What Makes a Better Minibinder for a Histidine Kinase/HSP90-like ATPase Domain Protein

The target is a histidine kinase/HSP90-like ATPase domain-containing protein from Streptomycetaceae.

Target sequence: MIEQPPPVQPLGATWARWSVDVQQEDGVTRLRGYVRRKLTEWEYPEDAEQAFVVCLLVTELVGNALRHGKPILDMVDLLIWSSGGTVAVIVSDASPVGPTLTEAGDTDESGRGLALTVASSTACGWCRNRSGKSIWATVGPEPLTQAEHRLGDLTAARAS

Starting binder, a 92-residue minibinder: LSELFEFLEKEAKDGNLIVEEDEDFPISFDEVFDYVMENIPGMDPDDVRKVVRVMRLVAGALMEKGKLTKDEAKDKVKKWVKKLKEYVEENQ

A model of the two together, with the target as the first chain:
């Protein structure tokens, strides 16, 4: 994975965020369920490939973060946002150690999950931050920036 | 402080420490972090970050259960910071 910050969350994006302690045994299962509910509320079809991929990414990234967490004071944050048909998944934890991809033939489930993330996402990356690190992935077209939004508004006005 | 950790450990066993945050979540990480650094200047910033994350998680969980209002959550965090300050001063 490339060291790069996630796409900036667009103004007006719908979003949801959860924090979970690493000792929560069913954390992955519960978060995946919450995410599936949010995607339905955001009108993504339940049986769409995009919704399946997003839930897969949540499972792999959150599961990876929880497996590497330590007792109390270690928490995992999951942020998802949606804009313009794109869903972003951002998972943050307190570990300063960047992600390591596992090649075919390795048995490390953490490395396999990250390789699956790279293979299944439109874009992915990671960055260090004050709290540790974030690993992120997107599914769908590249989201518009603030400046691109304004350019789109100007272009639409001229076309009208 | 140890009361906060005991609470978190108990809530994790009960499966209650998944907190959904919305746009109106009253407890900013940066605001609490700065508050702790101002009130307990000798603390290691890495430890402060961890404690602030835990405080926000616990306060959020209590709000989701209806045990705290938004204003009560802010007051609770201030009380936890005061207890943390007392703990740090007693162990210096």
């Amino acid at each position: 994975m490339i060291e790069q910050p996630p796409p900036v969350q667009p103004l007006g994006a719908t979003w949801a965020r959860w924090s979970v302690d690493v000792q929560q045994e069913d954390g992955v299962t519960r978060l995946r369920g919450y995410v599936r509910r949010k995607l339905t509320e955001w009108e993504y079809p339940e049986d769409a490939e995009q919704a399946f991929v997003v839930c897969l990414l949540v499972t792999e990234l959150v599961g990876n973060a929880l497996r590497h967490g330590k007792p109390i004071l270690d928490m995992v944050d999951l942020l998802i946002w949606s804009s313009g048909g794109t869903v972003a998944v951002i998972v943050s934890d307190a570990s300063p150690v960047g992600p390591t991809l596992t090649e075919a033939g390795d048995t490390d489930e953490s490395g396999r999950g990250l390789a699956l993330t790279v293979a299944s996402s439109t874009a992915c990356g990671w960055c260090r931050n004050r709290s540790g690190k974030s690993i992120w992935a997107t599914v769908g077209p590249e989201p518009l920036t603030q400046a691109e939004h304004r350019l789109g508004d100007l272009t639409a006005a001229r076309a009208s | 402080l140890s009361e906060l950790f005991e609470f978190l450990e108990k809530e994790a066993k009960d499966g209650n420490l998944i907190v959904e945050e919305d746009e109106d979540f009253p407890i900013s990480f940066d605001e609490v972090f700065d508050y702790v650094m101002e009130n307990i200047p000798g603390m290691d910033p890495d430890d402060v970050r961890k404690v602030v994350r835990v405080m926000r998680l616990v306060a959020g969980a209590l709000m989701e259960k209806g045990k705290l209002t938004k204003d009560e959550a802010k007051d609770k965090v201030k009380k936890w910071v005061k207890k943390l300050k007392e703990y740090v001063e007693e162990n210096q």

Every structure and every binding outcome below is computed from modelled complexes of the two proteins; none has been measured.

1. Leu57 sits on the binder's third helix, where it packs on the target's Ser19, Asp21 and Met75. Up, down, or flat: predicted binding after Leu57Phe? Up. Phe57 packs on target Ser19, Val20 and Met75, and binder Leu8 now reaches Met75 as well. One cost is the hydrogen bond from binder Glu23 to target Trp15, which disappears. The likely reason for the gain is size: a larger, aromatic side chain offers more nonpolar surface to Val20 and Met75. Phe57 is carried forward, and this design becomes the running best.

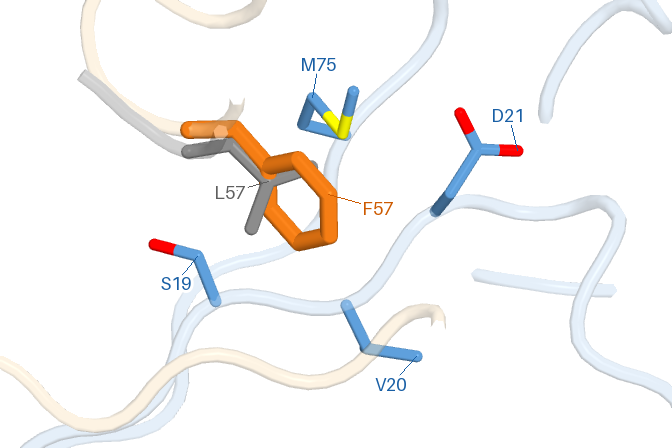
Close-up of Leu57Phe with target residues Ser19, Val20, Asp21 and Met75; the old side chain is gray, the new one orange and the target's residues blue. In every panel, a dashed line is a polar contact in that particular model; the text counts only contacts that most of the models share.

2. Leu8, on the binder's first helix, packs on target Met75 in the running best. Does the Leu8Tyr mutant show enhanced predicted affinity over the running best? No, diminished. Tyr8 actually gains contacts: a hydrogen bond to target Asp21 and packing on Leu73 as well as Met75. Elsewhere, though, two salt bridges vanish, binder Asp30 with target Arg130 and binder Lys50 with target Asp74. Perhaps the bulkier, more polar side chain fits only at the expense of these neighbors. Leu8 stays.

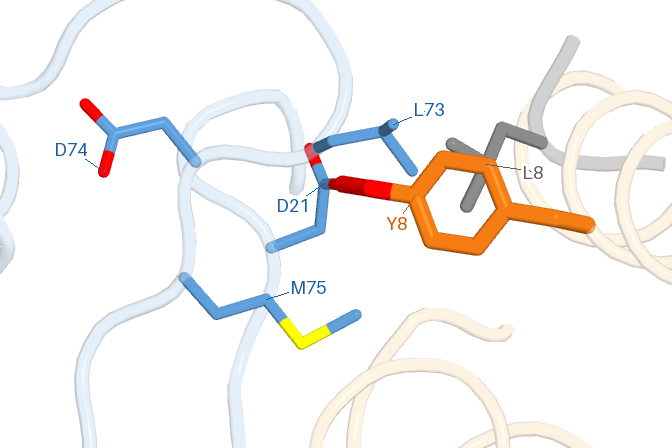
Close-up of Leu8Tyr with target residues Asp21, Leu73, Asp74 and Met75.

3. Arg53, on the third helix, is busy: it packs on target Met75, Asp93 and Ala94, forms a salt bridge with Asp77, and hydrogen-bonds to Ser131 and to the backbones of Asp93 and Ser131. How does Arg53Phe change predicted affinity for the target? It probably lowers it. The whole binder shifts in the model, and Phe53 ends up on target Ser19, Val20 and Met75 instead. Phenylalanine has no charge to pair with Asp77 and cannot replace the hydrogen bonds, which may explain the loss, although the shift makes any single cause uncertain. Arg53 is kept for now.

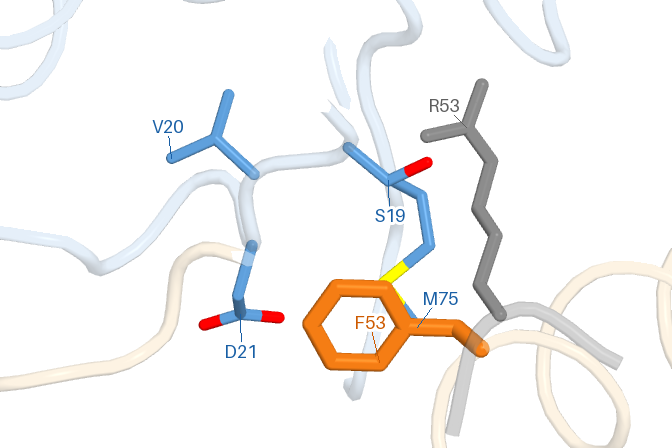
Close-up of Arg53Phe, the old binder laid onto the new pose, with target residues Ser19, Val20, Asp21 and Met75.

4. Phe33, on the binder's second helix, packs on target Arg130. Is predicted binding to the target diminished in the Phe33Asp mutant? Yes, and severely. The model no longer settles on a trustworthy placement for the binder, so there are no new contacts to read. An aspartate could in principle attract the positively charged Arg130, but it is small and charged where a large aromatic ring used to be. Losing that nonpolar bulk is the probable trouble, whether at the interface or within the binder itself. The running best is unchanged.

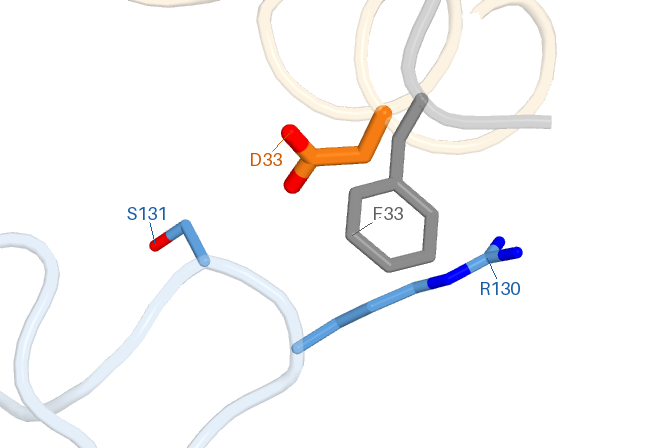
Close-up of Phe33Asp, the mutant laid onto the earlier design's pose, with target residues Arg130 and Ser131.

5. Phe29, also on the second helix, packs on target Ser131. Is this binder improved by Phe29Gln? It appears not; predicted binding worsens. Gln29 makes only marginal contact with target Asp77 and Ser131, and binder Arg53 loses its side-chain hydrogen bond to Ser131. Glutamine is polar and lacks the ring, so it probably gives up packing without earning a new polar contact in return. Phe29 remains.

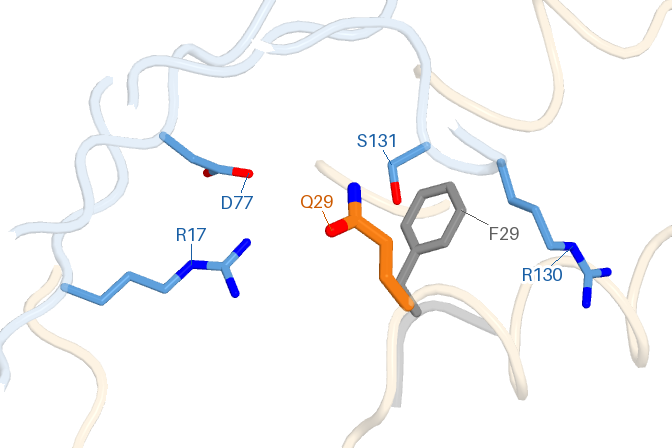
Close-up of Phe29Gln with target residues Arg17, Asp77, Arg130 and Ser131.

6. Glu20 lies on the binder's short strand, packing on target Trp18 and forming a salt bridge with target Lys38. Up, down, or flat: predicted binding after Glu20Pro? Down, and by a wide margin. The model finds no dependable position for this mutant. Proline carries no charge to pair with Lys38, and it is a poor fit for strands in general, so either effect, or both, could be responsible. Glu20 is retained.

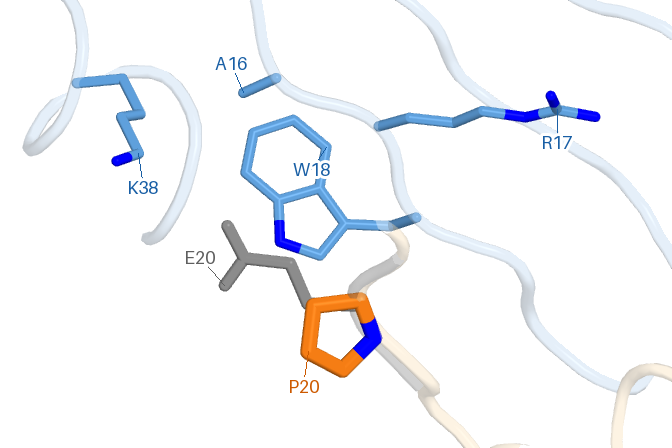
Close-up of Glu20Pro with target residues Ala16, Arg17, Trp18 and Lys38.

7. Glu21 follows in the adjoining loop. Its backbone pairs with the backbone of target Arg17, while its side chain packs on Arg17 and forms a salt bridge with it. Does the Glu21Ile mutant show enhanced predicted affinity over the running best? Yes, enhanced. The backbone pairing survives, the salt bridge goes, and Ile21 packs on target Trp18 and Ser19 in addition to Arg17. A nonpolar side chain beside the aromatic Trp18 probably repays the lost charge pair. Ile21 joins Phe57 in the new running best.

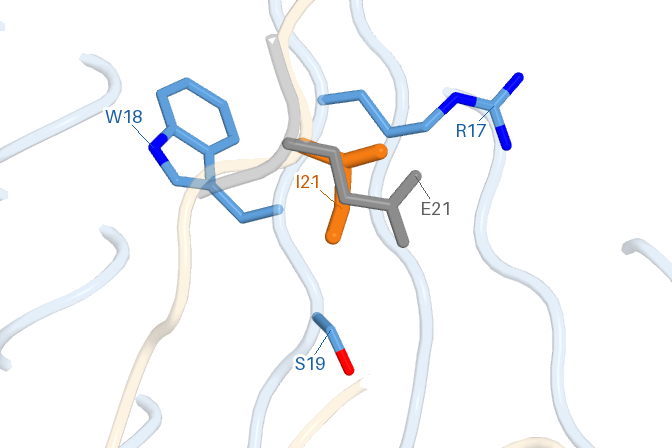
Close-up of Glu21Ile with target residues Arg17, Trp18 and Ser19.

8. Phe57 now packs on target Ser19, Val20, Asp21 and Met75. How does Phe57Thr change predicted affinity for the target? It probably lowers it, and greatly. The model cannot place this mutant with any confidence. Threonine is much smaller than phenylalanine and partly polar, so it most likely leaves the nonpolar surface around Val20 and Met75 poorly covered. Phe57 stays in the running best.

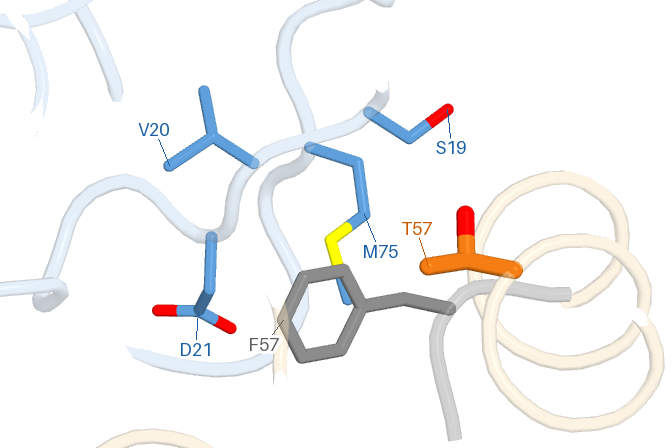
Close-up of Phe57Thr with target residues Ser19, Val20, Asp21 and Met75.

9. The same residue, with the same four target contacts, is now replaced by glycine. Is predicted binding to the target diminished in the Phe57Gly mutant? Yes, heavily diminished. Only a faint contact with target Met75 is left at this position. Binder Phe5 also lets go of target Ile72, and binder Leu17 trades Asp26 and Arg30 for Asp21. Glycine has no side chain to pack, which is the simplest explanation. Again Phe57 is kept.

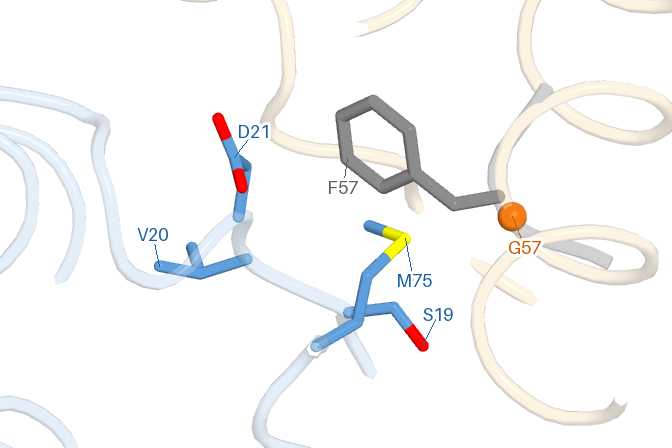
Close-up of Phe57Gly with target residues Ser19, Val20, Asp21 and Met75.

10. Glu23, in the loop after the strand, packs on target Trp15. Is this binder improved by Glu23Met? It appears not; predicted binding becomes far worse. Yet Met23 still packs on Trp15. The visible changes lie elsewhere: binder Phe5 loses target Ile72, and binder Leu17 moves from Asp26 and Arg30 to Asp21 and Gln23. The substitution removes a negative charge, which may matter, but the contacts don't account for so large a drop. The running best keeps Glu23.

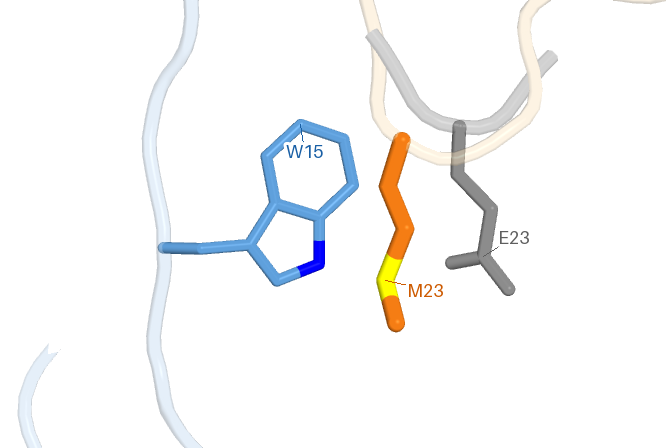
Close-up of Glu23Met with target residue Trp15.

11. Glu20, still packed on target Trp18 and paired with Lys38, meets a second replacement. Up, down, or flat: predicted binding after Glu20Arg? Down, steeply. Arg20 continues to pack on Trp18, but it places a positive charge close to the positive Lys38, and binder Ile21 loses its own packing on Trp18. Swapping attraction for repulsion is the probable reason. Glu20 holds its place.

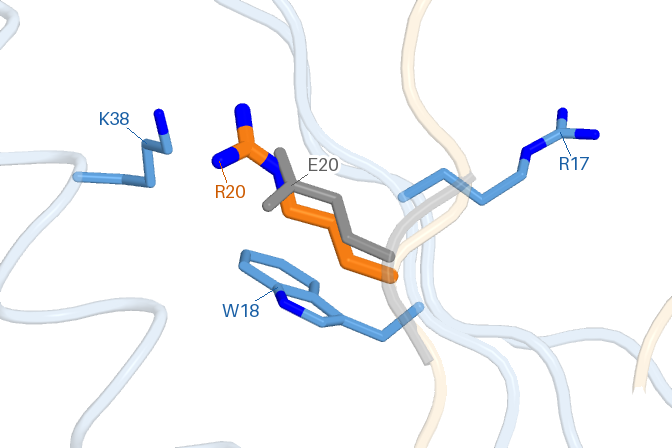
Close-up of Glu20Arg with target residues Arg17, Trp18 and Lys38.

12. Arg53Phe returns, this time on a background that carries Ile21 rather than Glu21. Arg53 has the same contacts as before: packing on target Met75, Asp93 and Ala94, the salt bridge with Asp77, and hydrogen bonds to Ser131 and to the backbones of Asp93 and Ser131. Does this Arg53Phe mutant show enhanced predicted affinity over the running best? Yes, enhanced. Phe53 now stays in the neighborhood, packing on target Met75, Asp77, Ser92, Asp93, Ala94 and Ser131. Broad packing by the ring probably outweighs the lost polar contacts here. Ile21 is the only sequence difference from the earlier attempt, so the benefit seems to depend on it, though the contacts don't show how. Phe53 is carried forward with Phe57 and Ile21.

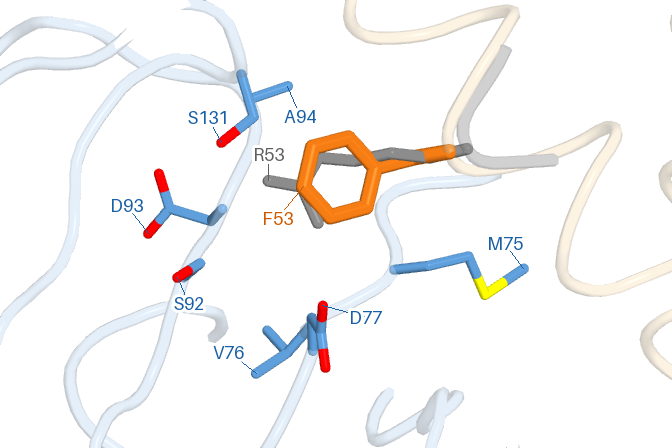
Close-up of Arg53Phe on the Ile21 background with target residues Met75, Val76, Asp77, Ser92, Asp93, Ala94 and Ser131.

13. Phe29 still packs on target Ser131. How does Phe29Met change predicted affinity for the target? It probably lowers it. Met29 hardly meets Ser131. Binder Asp30 picks up a hydrogen bond to Ser131, but binder Leu17 loses target Asp26 and Gly27. Methionine is nonpolar yet has no ring, so the aromatic side chain itself seems to be what suits this spot. Phe29 remains in the running best.

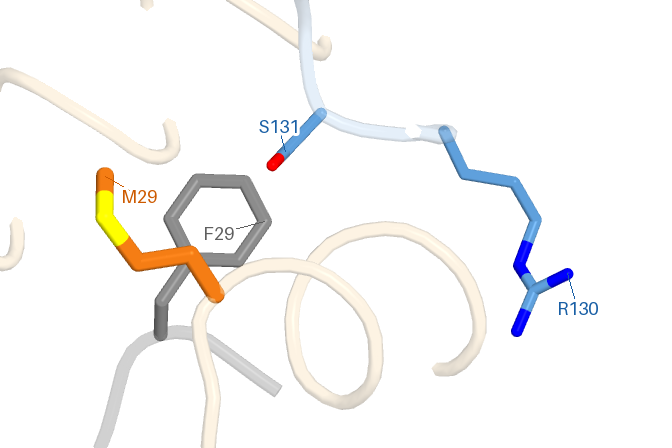
Close-up of Phe29Met with target residues Arg130 and Ser131.

14. Leu17, in the loop before the strand, pairs backbone to backbone with target Asp21 and packs on Gln24, Asp26, Gly27 and Arg30. Is predicted binding to the target diminished in the Leu17Asn mutant? No, it is essentially undiminished, and no better either. Asn17 keeps the backbone pairing and the packing on Gln24, gives up the other packing, and gains a hydrogen bond to Arg30. That polar contact may offset what is lost. Leu17 stays, as nothing is gained by changing it.

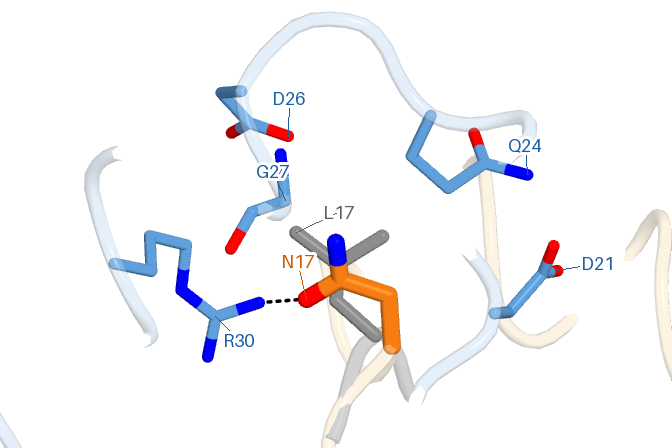
Close-up of Leu17Asn with target residues Asp21, Gln24, Asp26, Gly27 and Arg30.

15. Phe53 packs on target Met75, Asp77, Ser92, Asp93, Ala94 and Ser131. Is this binder improved by Phe53Tyr? It appears not; predicted binding is about the same. Tyr53 retains all of that packing and adds hydrogen bonds to Ser131 and to the backbones of Asp93 and Ser131. The shared aromatic ring probably does most of the work, with the extra polar contacts adding little. The running best keeps Phe53.

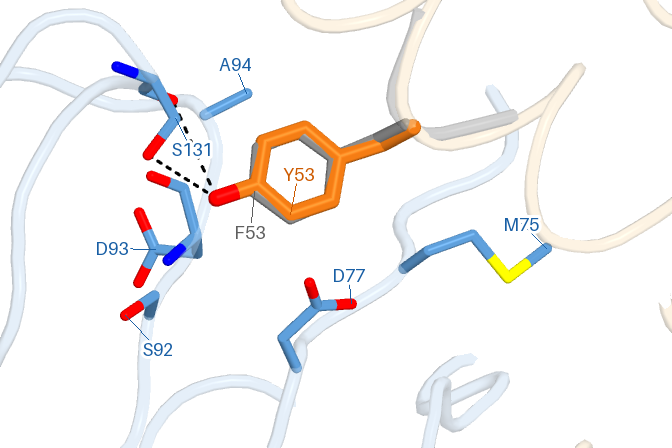
Close-up of Phe53Tyr with target residues Met75, Asp77, Ser92, Asp93, Ala94 and Ser131.

16. Lys50, on the third helix, packs on target Ala94. Up, down, or flat: predicted binding after Lys50Trp? Flat. Trp50 leaves Ala94, packs on target Lys70 and Ile72, and makes a hydrogen bond to the backbone of Leu73. One set of contacts appears to replace another at no net profit. Lys50 is retained.

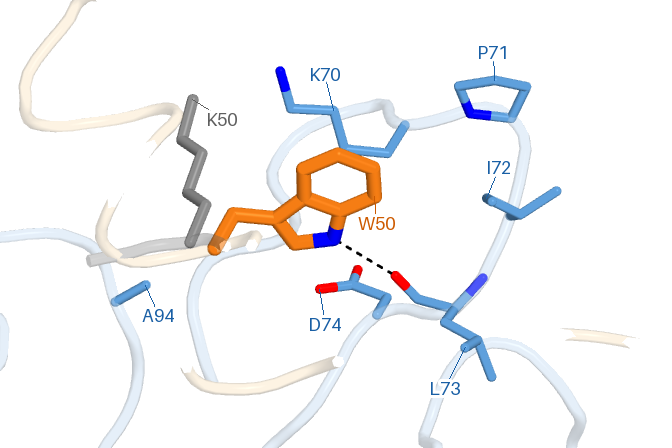
Close-up of Lys50Trp with target residues Lys70, Pro71, Ile72, Leu73, Asp74 and Ala94.

Which design ends up best? It is the one carrying Leu57Phe, Glu21Ile and Arg53Phe, with predicted binding far better than that of the starting design.

Final binder: LSELFEFLEKEAKDGNLIVEIDEDFPISFDEVFDYVMENIPGMDPDDVRKVVFVMRFVAGALMEKGKLTKDEAKDKVKKWVKKLKEYVEENQ

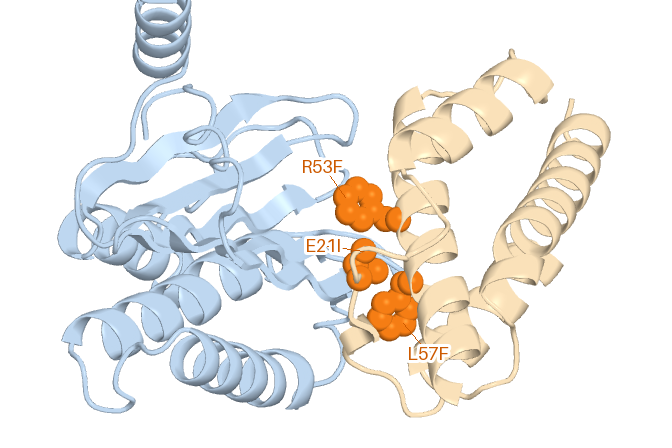
The whole final complex, with the target pale blue, the binder pale orange, and the side chains that differ from the start as orange spheres.

What does this target want from a binder? The predictions favor a large aromatic side chain at position 57, against target Ser19, Val20 and Met75; leucine is weaker there, and threonine and glycine are far worse. At 53 they favor an aromatic ring, phenylalanine or tyrosine alike, but only with isoleucine at 21 was phenylalanine an improvement. Isoleucine at 21 suits the surface formed by target Arg17, Trp18 and Ser19.

Negative charge still has its place. Glutamate at 20 pairs with target Lys38, and both proline and arginine there are predicted to be very costly. Glutamate at 23, beside target Trp15, is also best kept, though the reason is unclear. On the second helix, phenylalanine at 29 is preferred to glutamine or methionine, and aspartate at 33 is to be avoided. Leucine at 8 is favored over tyrosine, even though tyrosine makes more contacts of its own. Positions 17 and 50 look more forgiving, each accepting the one replacement modelled without gain or loss.